Substitutions in a minibinder against an antitoxin-like protein

The target is an Antitoxin Xre/MbcA/ParS-like toxin-binding domain-containing protein from Alphaproteobacteria.

Target sequence: MTSGQFSQNPRATEVALKAYRNIADNWALPARQAAALADMSPGKWRGARRPNYRGRINVDQMLRLSALIGIYRSLELYFNTPIARSWILLPNQGPLFLGAKPLDVMIADGLPALLTTRQYLDNCLDGQ

Starting binder, with 64 residues and three helices: MLELLDKDFTKKELREFFKKNTTTFEDQRKAFKEVAEKFPNPKFKKLAKLLLSMIDGIKEQEKQ

Modelled complex:
Amino acid sequence: MTSGQFSQNPRATEVALKAYRNIADNWALPARQAAALADMSPGKWRGARRPNYRGRINVDQMLRLSALIGIYRSLELYFNTPIARSWILLPNQGPLFLGAKPLDVMIADGLPALLTTRQYLDNCLDGQ
Amino acid sequence: MLELLDKDFTKKELREFFKKNTTTFEDQRKAFKEVAEKFPNPKFKKLAKLLLSMIDGIKEQEKQ
């Protein structure tokens, strides 16, 4: 369901969207795929990608952005730029993706795939 | 190089080692492999193996 549910915190929304605009640019996501990844229509993403956007996002969308921010940070922390910026776009033989592109799996499976990926990276990279 | 691998690295220092002088995909993949195979600290070997698994099947190569 992609209905426009109440967003929790306007400041948190602004921070998350600012981060996601930067992430989408750094990953070179096509606009349609950046929208789908965040569970946004193309029209909503066209608005939300603008720095002066004042609209709301629902809880599912916020959770997706939060997971994507975490995934981005983990990739940038340990990988050099060629790996960190291409990882989501390239076929991946790992157990979460089984030869598919992480981007495609995340769009197809939505928030569960994002959370699973975030947990996988958190356990590997931050679980000292 | 192996002498440095015997020292107690902080997590930050190991992260810097993984990225130092690695401008290509393959350069960093080799750095992960070196730690996974040769590093004495078992936590760092495990981390390097996990990082390799995240990029298994990913290649920096010509468009197919």
């Amino acid at each position: 369901m992609t209905s426009g549910q109440f967003s929790q915190n306007p400041r948190a929304t602004e921070v998350a969207l600012k981060a996601y605009r930067n992430i989408a640019d750094n990953w070179a996501l096509p606009a349609r795929q950046a929208a789908a990844l965040a569970d946004m229509s193309p029209g909503k993403w066209r608005g939300a990608r603008r720095p002066n956007y004042r609209g709301r996002i629902n809880v599912d969308q916020m959770l997706r952005l939060s997971a994507l921010i975490g995934i981005y940070r983990s990739l940038e922390l340990y990988f050099n730029t060629p790996i960190a910026r291409s990882w989501i776009l390239l076929p991946n033989q790992g157990p979460l993706f089984l030869g598919a592109k992480p981007l495609d799996v995340m769009i197809a499976d939505g928030l569960p795939a994002l959370l699973t990926t975030r947990q996988y990276l958190d356990n590997c990279l931050d679980g000292q | 190089m192996l002498e440095l691998l015997d020292k107690d690295f902080t997590k930050k220092e190991l992260r810097e080692f993984f990225k130092k002088n690695t401008t290509t995909f393959e350069d960093q993949r080799k750095a992960f492999k070196e730690v996974a195979e040769k590093f004495p600290n078992p936590k760092f070997k495990k981390l390097a193996k996990l990082l390799l698994s995240m990029i298994d099947g990913i290649k920096e190569q010509e468009k197919q």

The target's site runs from helical E76, L77 and Y78 through loop residues F79 and N80 to I83 and W87. It also includes a loop bearing L90 and Q93, and the stretch from Y120 to Q128.

All structures and binding changes here are computed predictions, not experimental observations. Each mutant is made from and compared with the reference, the best design so far, beginning with the starting binder. Substitutions are always in the binder.

Q: Is the target predicted to be bound less tightly after T22H and L51Y?

A: Yes, far less tightly, the prediction says. In the reference, the backbone of loop residue T22 hydrogen-bonds to target N80, while L51 in helix 3 rests against target Y78 and F79. Tyrosine may crowd those rings, but the mutant cannot be placed reliably, and either substitution could be responsible.

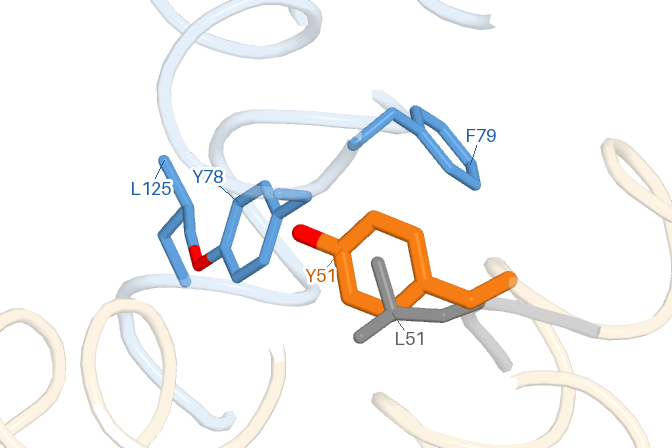
L51Y, with the old side chain gray, the new one orange, and target Y78, F79 and L125 blue. Each close-up shows one of several predicted models, with close polar atoms joined by dashes; only those that persist from model to model count as bonds in the text.

Q: Should L47N and K59R go into the affinity-maturation round?

A: No; they seem to undermine predicted binding badly. L47 in helix 3 lies against target Y78, whereas loop residue K59 has no lasting contact. Losing a nonpolar partner for that ring is a plausible cause, though the new contacts are uncertain.

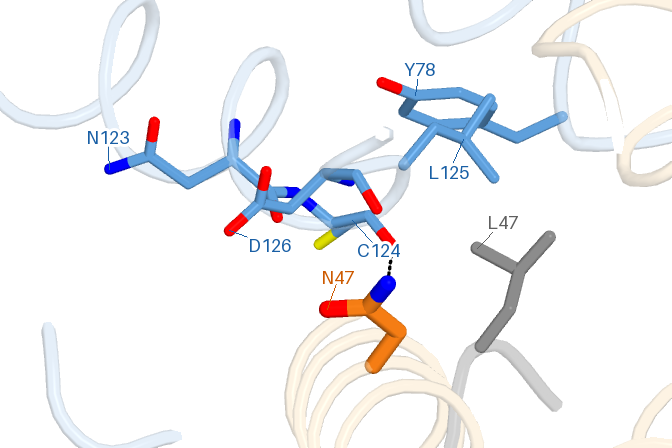
L47N near target Y78, C124 and L125.

Q: Is the mutant with T23V and S53Q predicted to bind less well than the reference?

A: Yes, much weaker binding is predicted. Loop residue T23 only grazes target N80 and P82, as S53 in helix 3 does target Y120. Such faint contacts do not explain the loss.

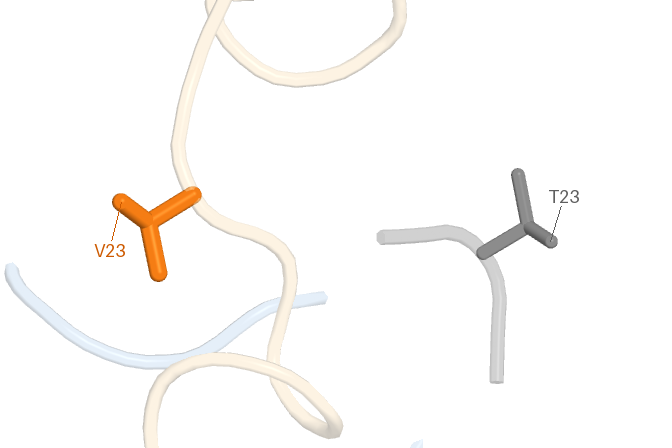
T23V overlaid on the reference pose, with no target residue close enough to draw.

Q: Which direction does computed affinity move with L47F and I58F?

A: Sharply downward, as modelled. L47 meets target Y78, and I58, in the loop after helix 3, meets target L90. Both positions stay hydrophobic, so the rigid rings may simply be the wrong shape at one or both.

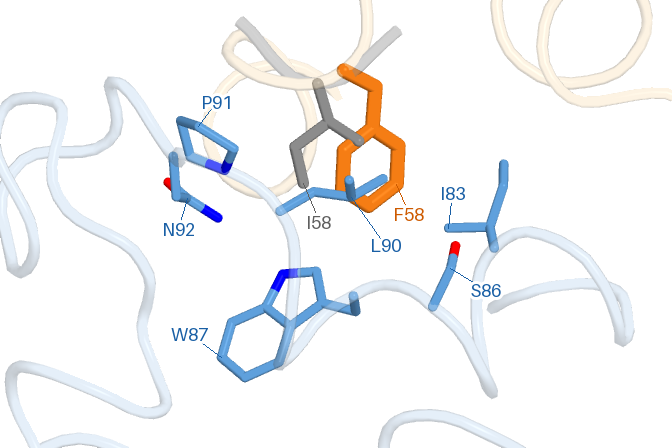
I58F near target W87, L90 and N92.

Q: Could F32Y and L47D weaken the modelled interaction?

A: Yes, they are predicted to weaken it greatly. F32 in helix 2 sits against target F79, and L47 against target Y78. A hydroxyl or a carboxylate could be costly to bury beside these rings, though no dependable structure shows this.

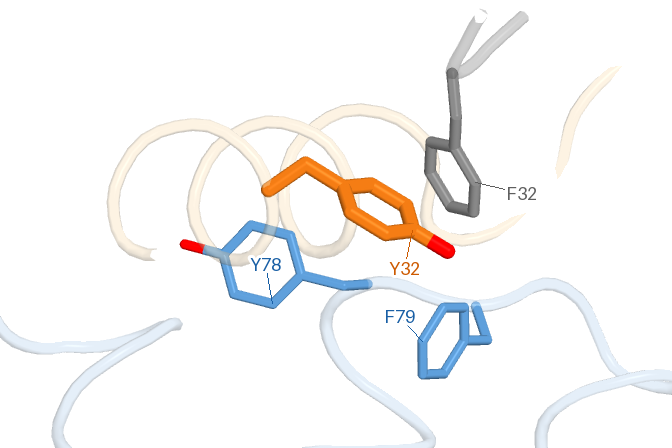
F32Y overlaid on the reference pose, beside target Y78 and F79.

Q: Quick sanity check on K11G and T22G: gain, loss, or wash?

A: A predicted wash, so the reference stays. K11 in helix 1 gives up a salt bridge with target D126 and a hydrogen bond to the backbone of target L125. G22 keeps the backbone bond to target N80, which needs no side chain. Elsewhere, binder F18 gains contact with target Y78 and binder T24 loses its bond to N80. The lysine's contacts appear dispensable, or are offset by such shifts.

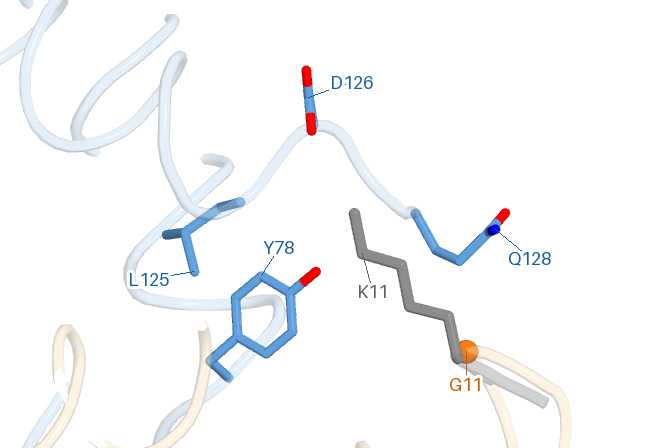
K11G near target L125, D126 and Q128.

Q: Is the target expected to be held less tightly after R15Y and Q28P?

A: Yes, computed binding is far weaker. R15 in helix 1 lies along target L77 and Y78. Q28 in helix 2 hydrogen-bonds to the target backbone at Y78 and N80. Proline cannot make those bonds and may distort the helix, although R15Y could also contribute.

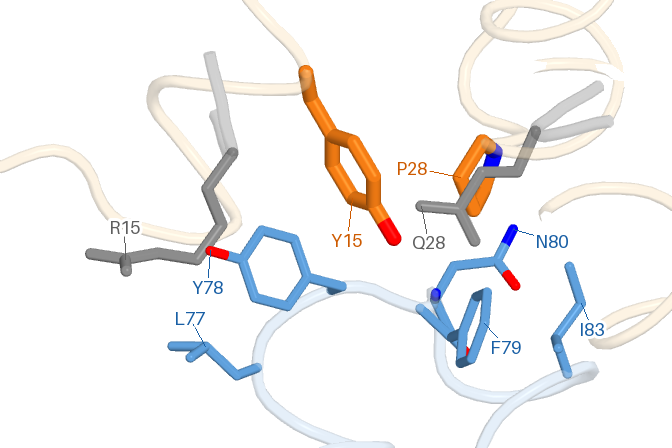
Q28P and R15Y overlaid on the reference pose, near target L77, Y78 and N80.

Q: Do T22Q and Q28W belong in the affinity-maturation round?

A: No; modelled binding suffers heavily. T22 bonds through its backbone, but Q28 fits its side chain against target F79, N80 and I83. Its amide both donates and accepts hydrogen bonds, a role bulky tryptophan probably cannot fill.

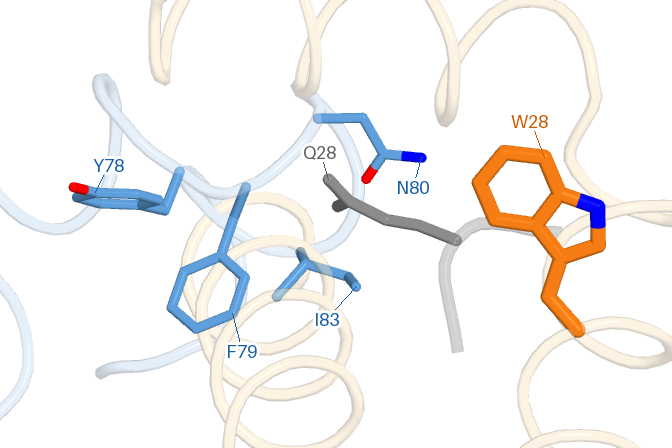
Q28W overlaid on the reference pose, near target F79, N80 and I83.

Q: Is poorer binding expected with Q28L and I58V?

A: Yes, much poorer binding is expected. Leucine is near glutamine's size but cannot bond to the target backbone, while valine shortens the side chain touching target L90. The Q28 mutants together suggest that the amide matters, though none changes it alone.

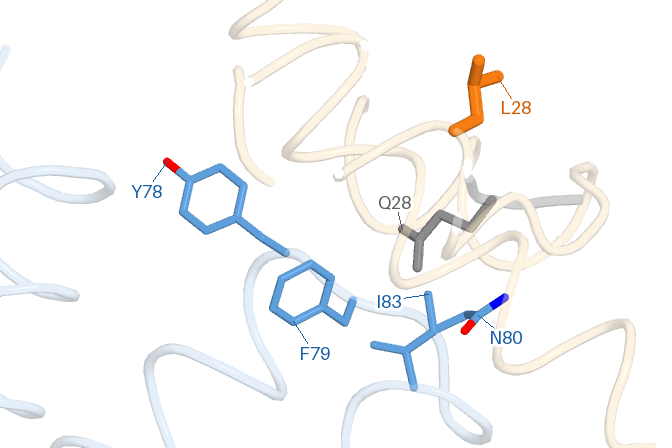
Q28L overlaid on the reference pose, near target Y78, F79 and N80.

Q: Which way does modelled affinity go with F32Y and L47P?

A: Steeply downward in the prediction. These positions again flank target F79 and Y78. Proline may disrupt helix 3, but F32Y appears in both this mutant and the L47D one, so it remains suspect too.

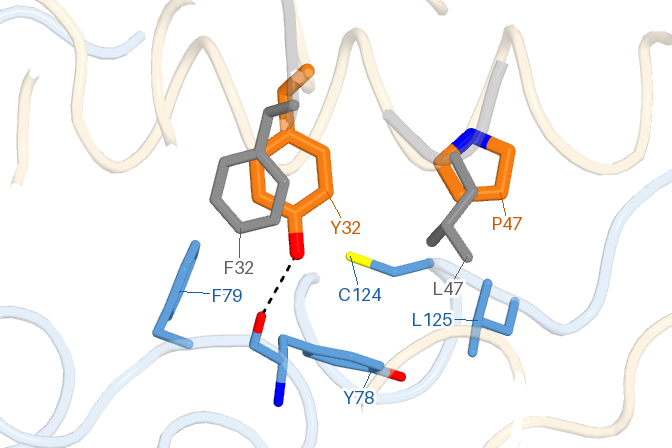
L47P and F32Y near target Y78 and F79.

Q: Could T22G and M54L loosen the computed interaction?

A: Yes, a large loss is predicted. M54 in helix 3 nestles among target F79, Y120, L121, C124 and L125. Since T22G is tolerated alongside K11G, M54L is the likelier cause. Leucine's forked tip may fit this hydrophobic pocket poorly.

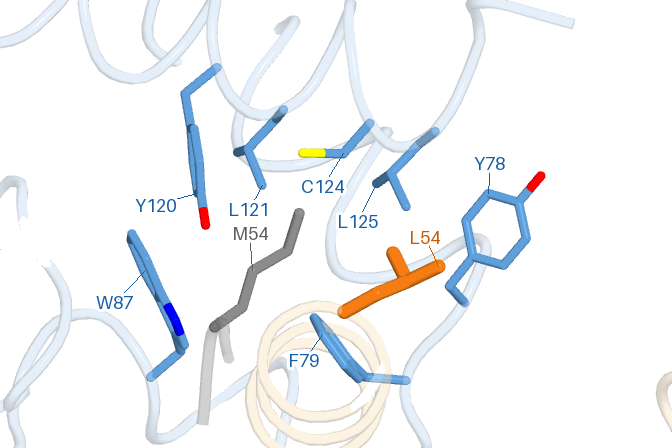
M54L overlaid on the reference pose, among target F79, Y120, L121 and L125.

Q: Quick check on K11I and K19H: gain, loss, or wash?

A: A wash, as computed, and neither is kept. I11 loses the lysine's polar bonds and only brushes target Y78 and Q128. In helix 1, H19 bonds to the target backbone at L77 instead of E76 and still touches target F79, so one bond may stand in for the other.

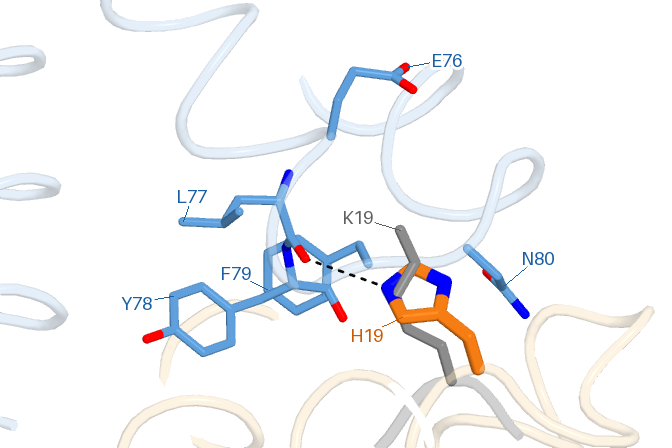
K19H near target E76, L77 and F79.

Q: Is the target predicted to be bound less tightly after F18L and E60K?

A: No, more tightly by prediction, and this mutant becomes the reference. F18 in helix 1 grazes target Y78, while L18 makes no steady contact, nor does loop position 60 with either side chain. Binder L47 also loses its contact with Y78. The contacts leave this gain unexplained.

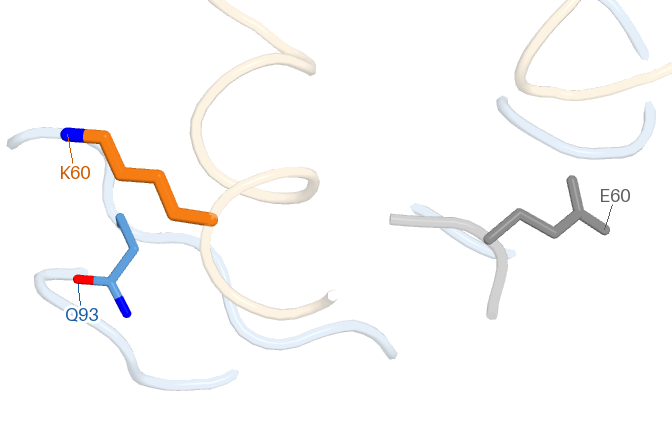
E60K near target Q93, with the previous binder overlaid on the new pose.

Q: Should T23A and L47P be taken into affinity maturation?

A: No; they appear to damage predicted binding severely. T23 only skims target N80 and P82, and L47 has no steady contact in this reference. Proline may therefore act by destabilizing helix 3, though T23A cannot be excluded.

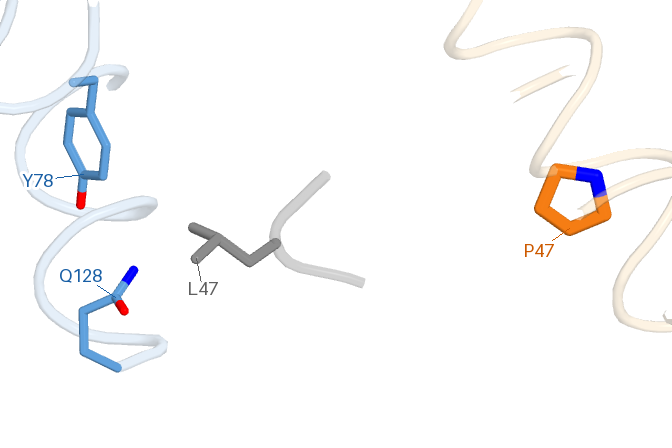
L47P overlaid on the reference pose, near target Y78 and Q128.

Q: Is weaker binding predicted with L51K and G57E?

A: Yes, far weaker binding is predicted. Lysine brings a charge where L51 covers target Y78 and F79. Loop residue G57 shares a backbone-to-backbone hydrogen bond with target Q93, which may depend on glycine's flexibility. Either change could account for the result.

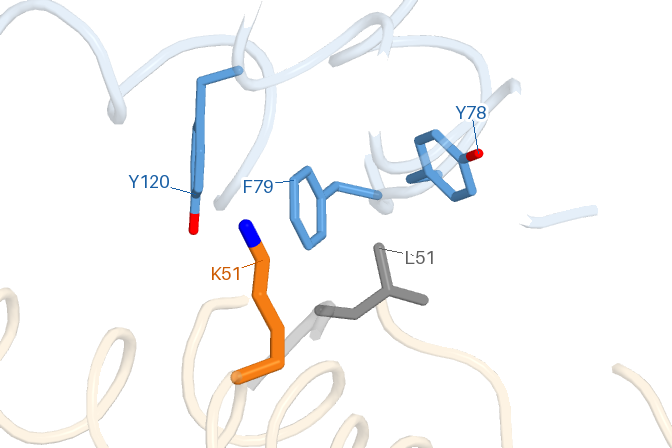
L51K overlaid on the reference pose, near target Y78, F79 and Y120.

Q: Which direction does predicted affinity move with E16I and M54I?

A: Upward, as modelled, and both join the reference. Position 16 in helix 1 has no steady contact before or after. I54 keeps methionine's pocket contacts, adds packing against target W87 and regains the starting binder's contact with target L125. Binder R15 and S53 gain hydrogen bonds to target L77 and Y120, respectively. Isoleucine branches nearer the backbone than leucine and may fill the pocket better, although its effect is not separated from that of E16I.

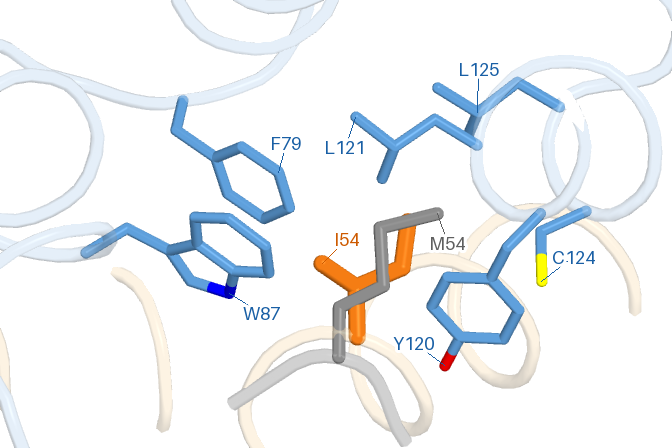
M54I among target F79, W87, L121 and L125.

Q: Could L50Q and S53H weaken the modelled interaction?

A: Unlikely; they are predicted to strengthen it, and both are kept. In helix 3, Q50 retains leucine's contact with target C124 and adds hydrogen bonds to that residue's backbone and to target Q128. Where S53 reaches target Y120 through its backbone, H53 both bonds to Y120 and rests against it. Side chains that combine packing with hydrogen bonding seem to suit this edge of the pocket.

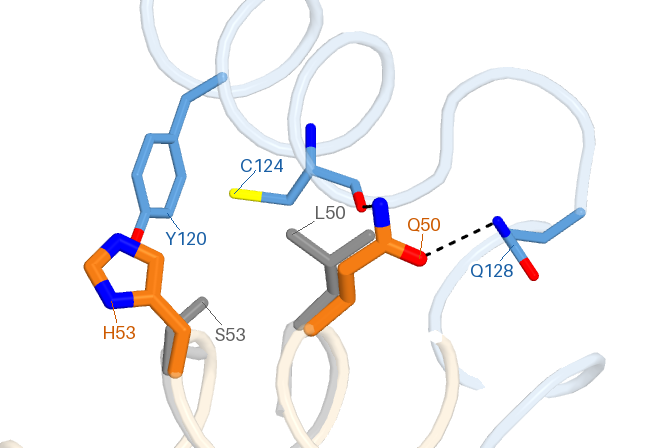
L50Q and S53H with target Y120, C124 and Q128.

The best design overall carries E16I, F18L, L50Q, S53H, M54I and E60K. It is predicted to bind far better than the start, with a confidently modelled interface.

Final sequence: MLELLDKDFTKKELRIFLKKNTTTFEDQRKAFKEVAEKFPNPKFKKLAKQLLHIIDGIKKQEKQ

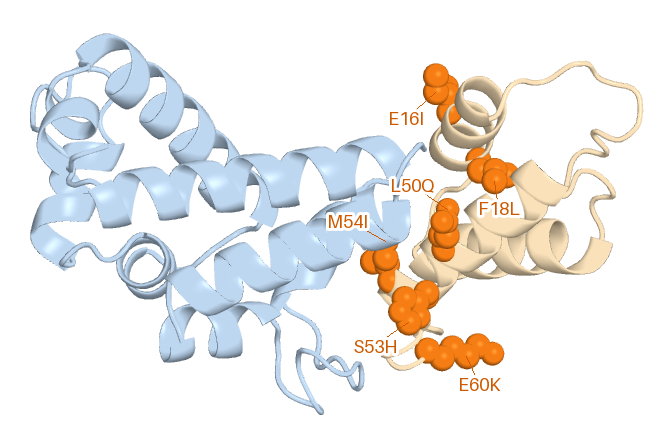
The final complex, with the target pale blue, the binder pale orange and the substituted side chains as orange spheres.

The predictions favor a closely fitted hydrophobic face on the binder: F32, L47, L51 and I55 around target Y78 and F79, F25 and I58 toward target L90, and isoleucine at 54 in the pocket lined by target F79, W87, L121 and L125. Around it, they favor hydrogen bonds from binder Q28, R15 and K19 to the target backbone, from the loop at 22 and 24 to target N80, and from Q50 and H53 to target C124, Q128 and Y120. Binder position 11 appears forgiving.

They disfavor replacing Q28 or G57, placing leucine at 54, putting proline in helices, and adding charge, polarity or bulk against target Y78 and F79. Because the substitutions come in pairs, each of these single-position lessons remains an inference.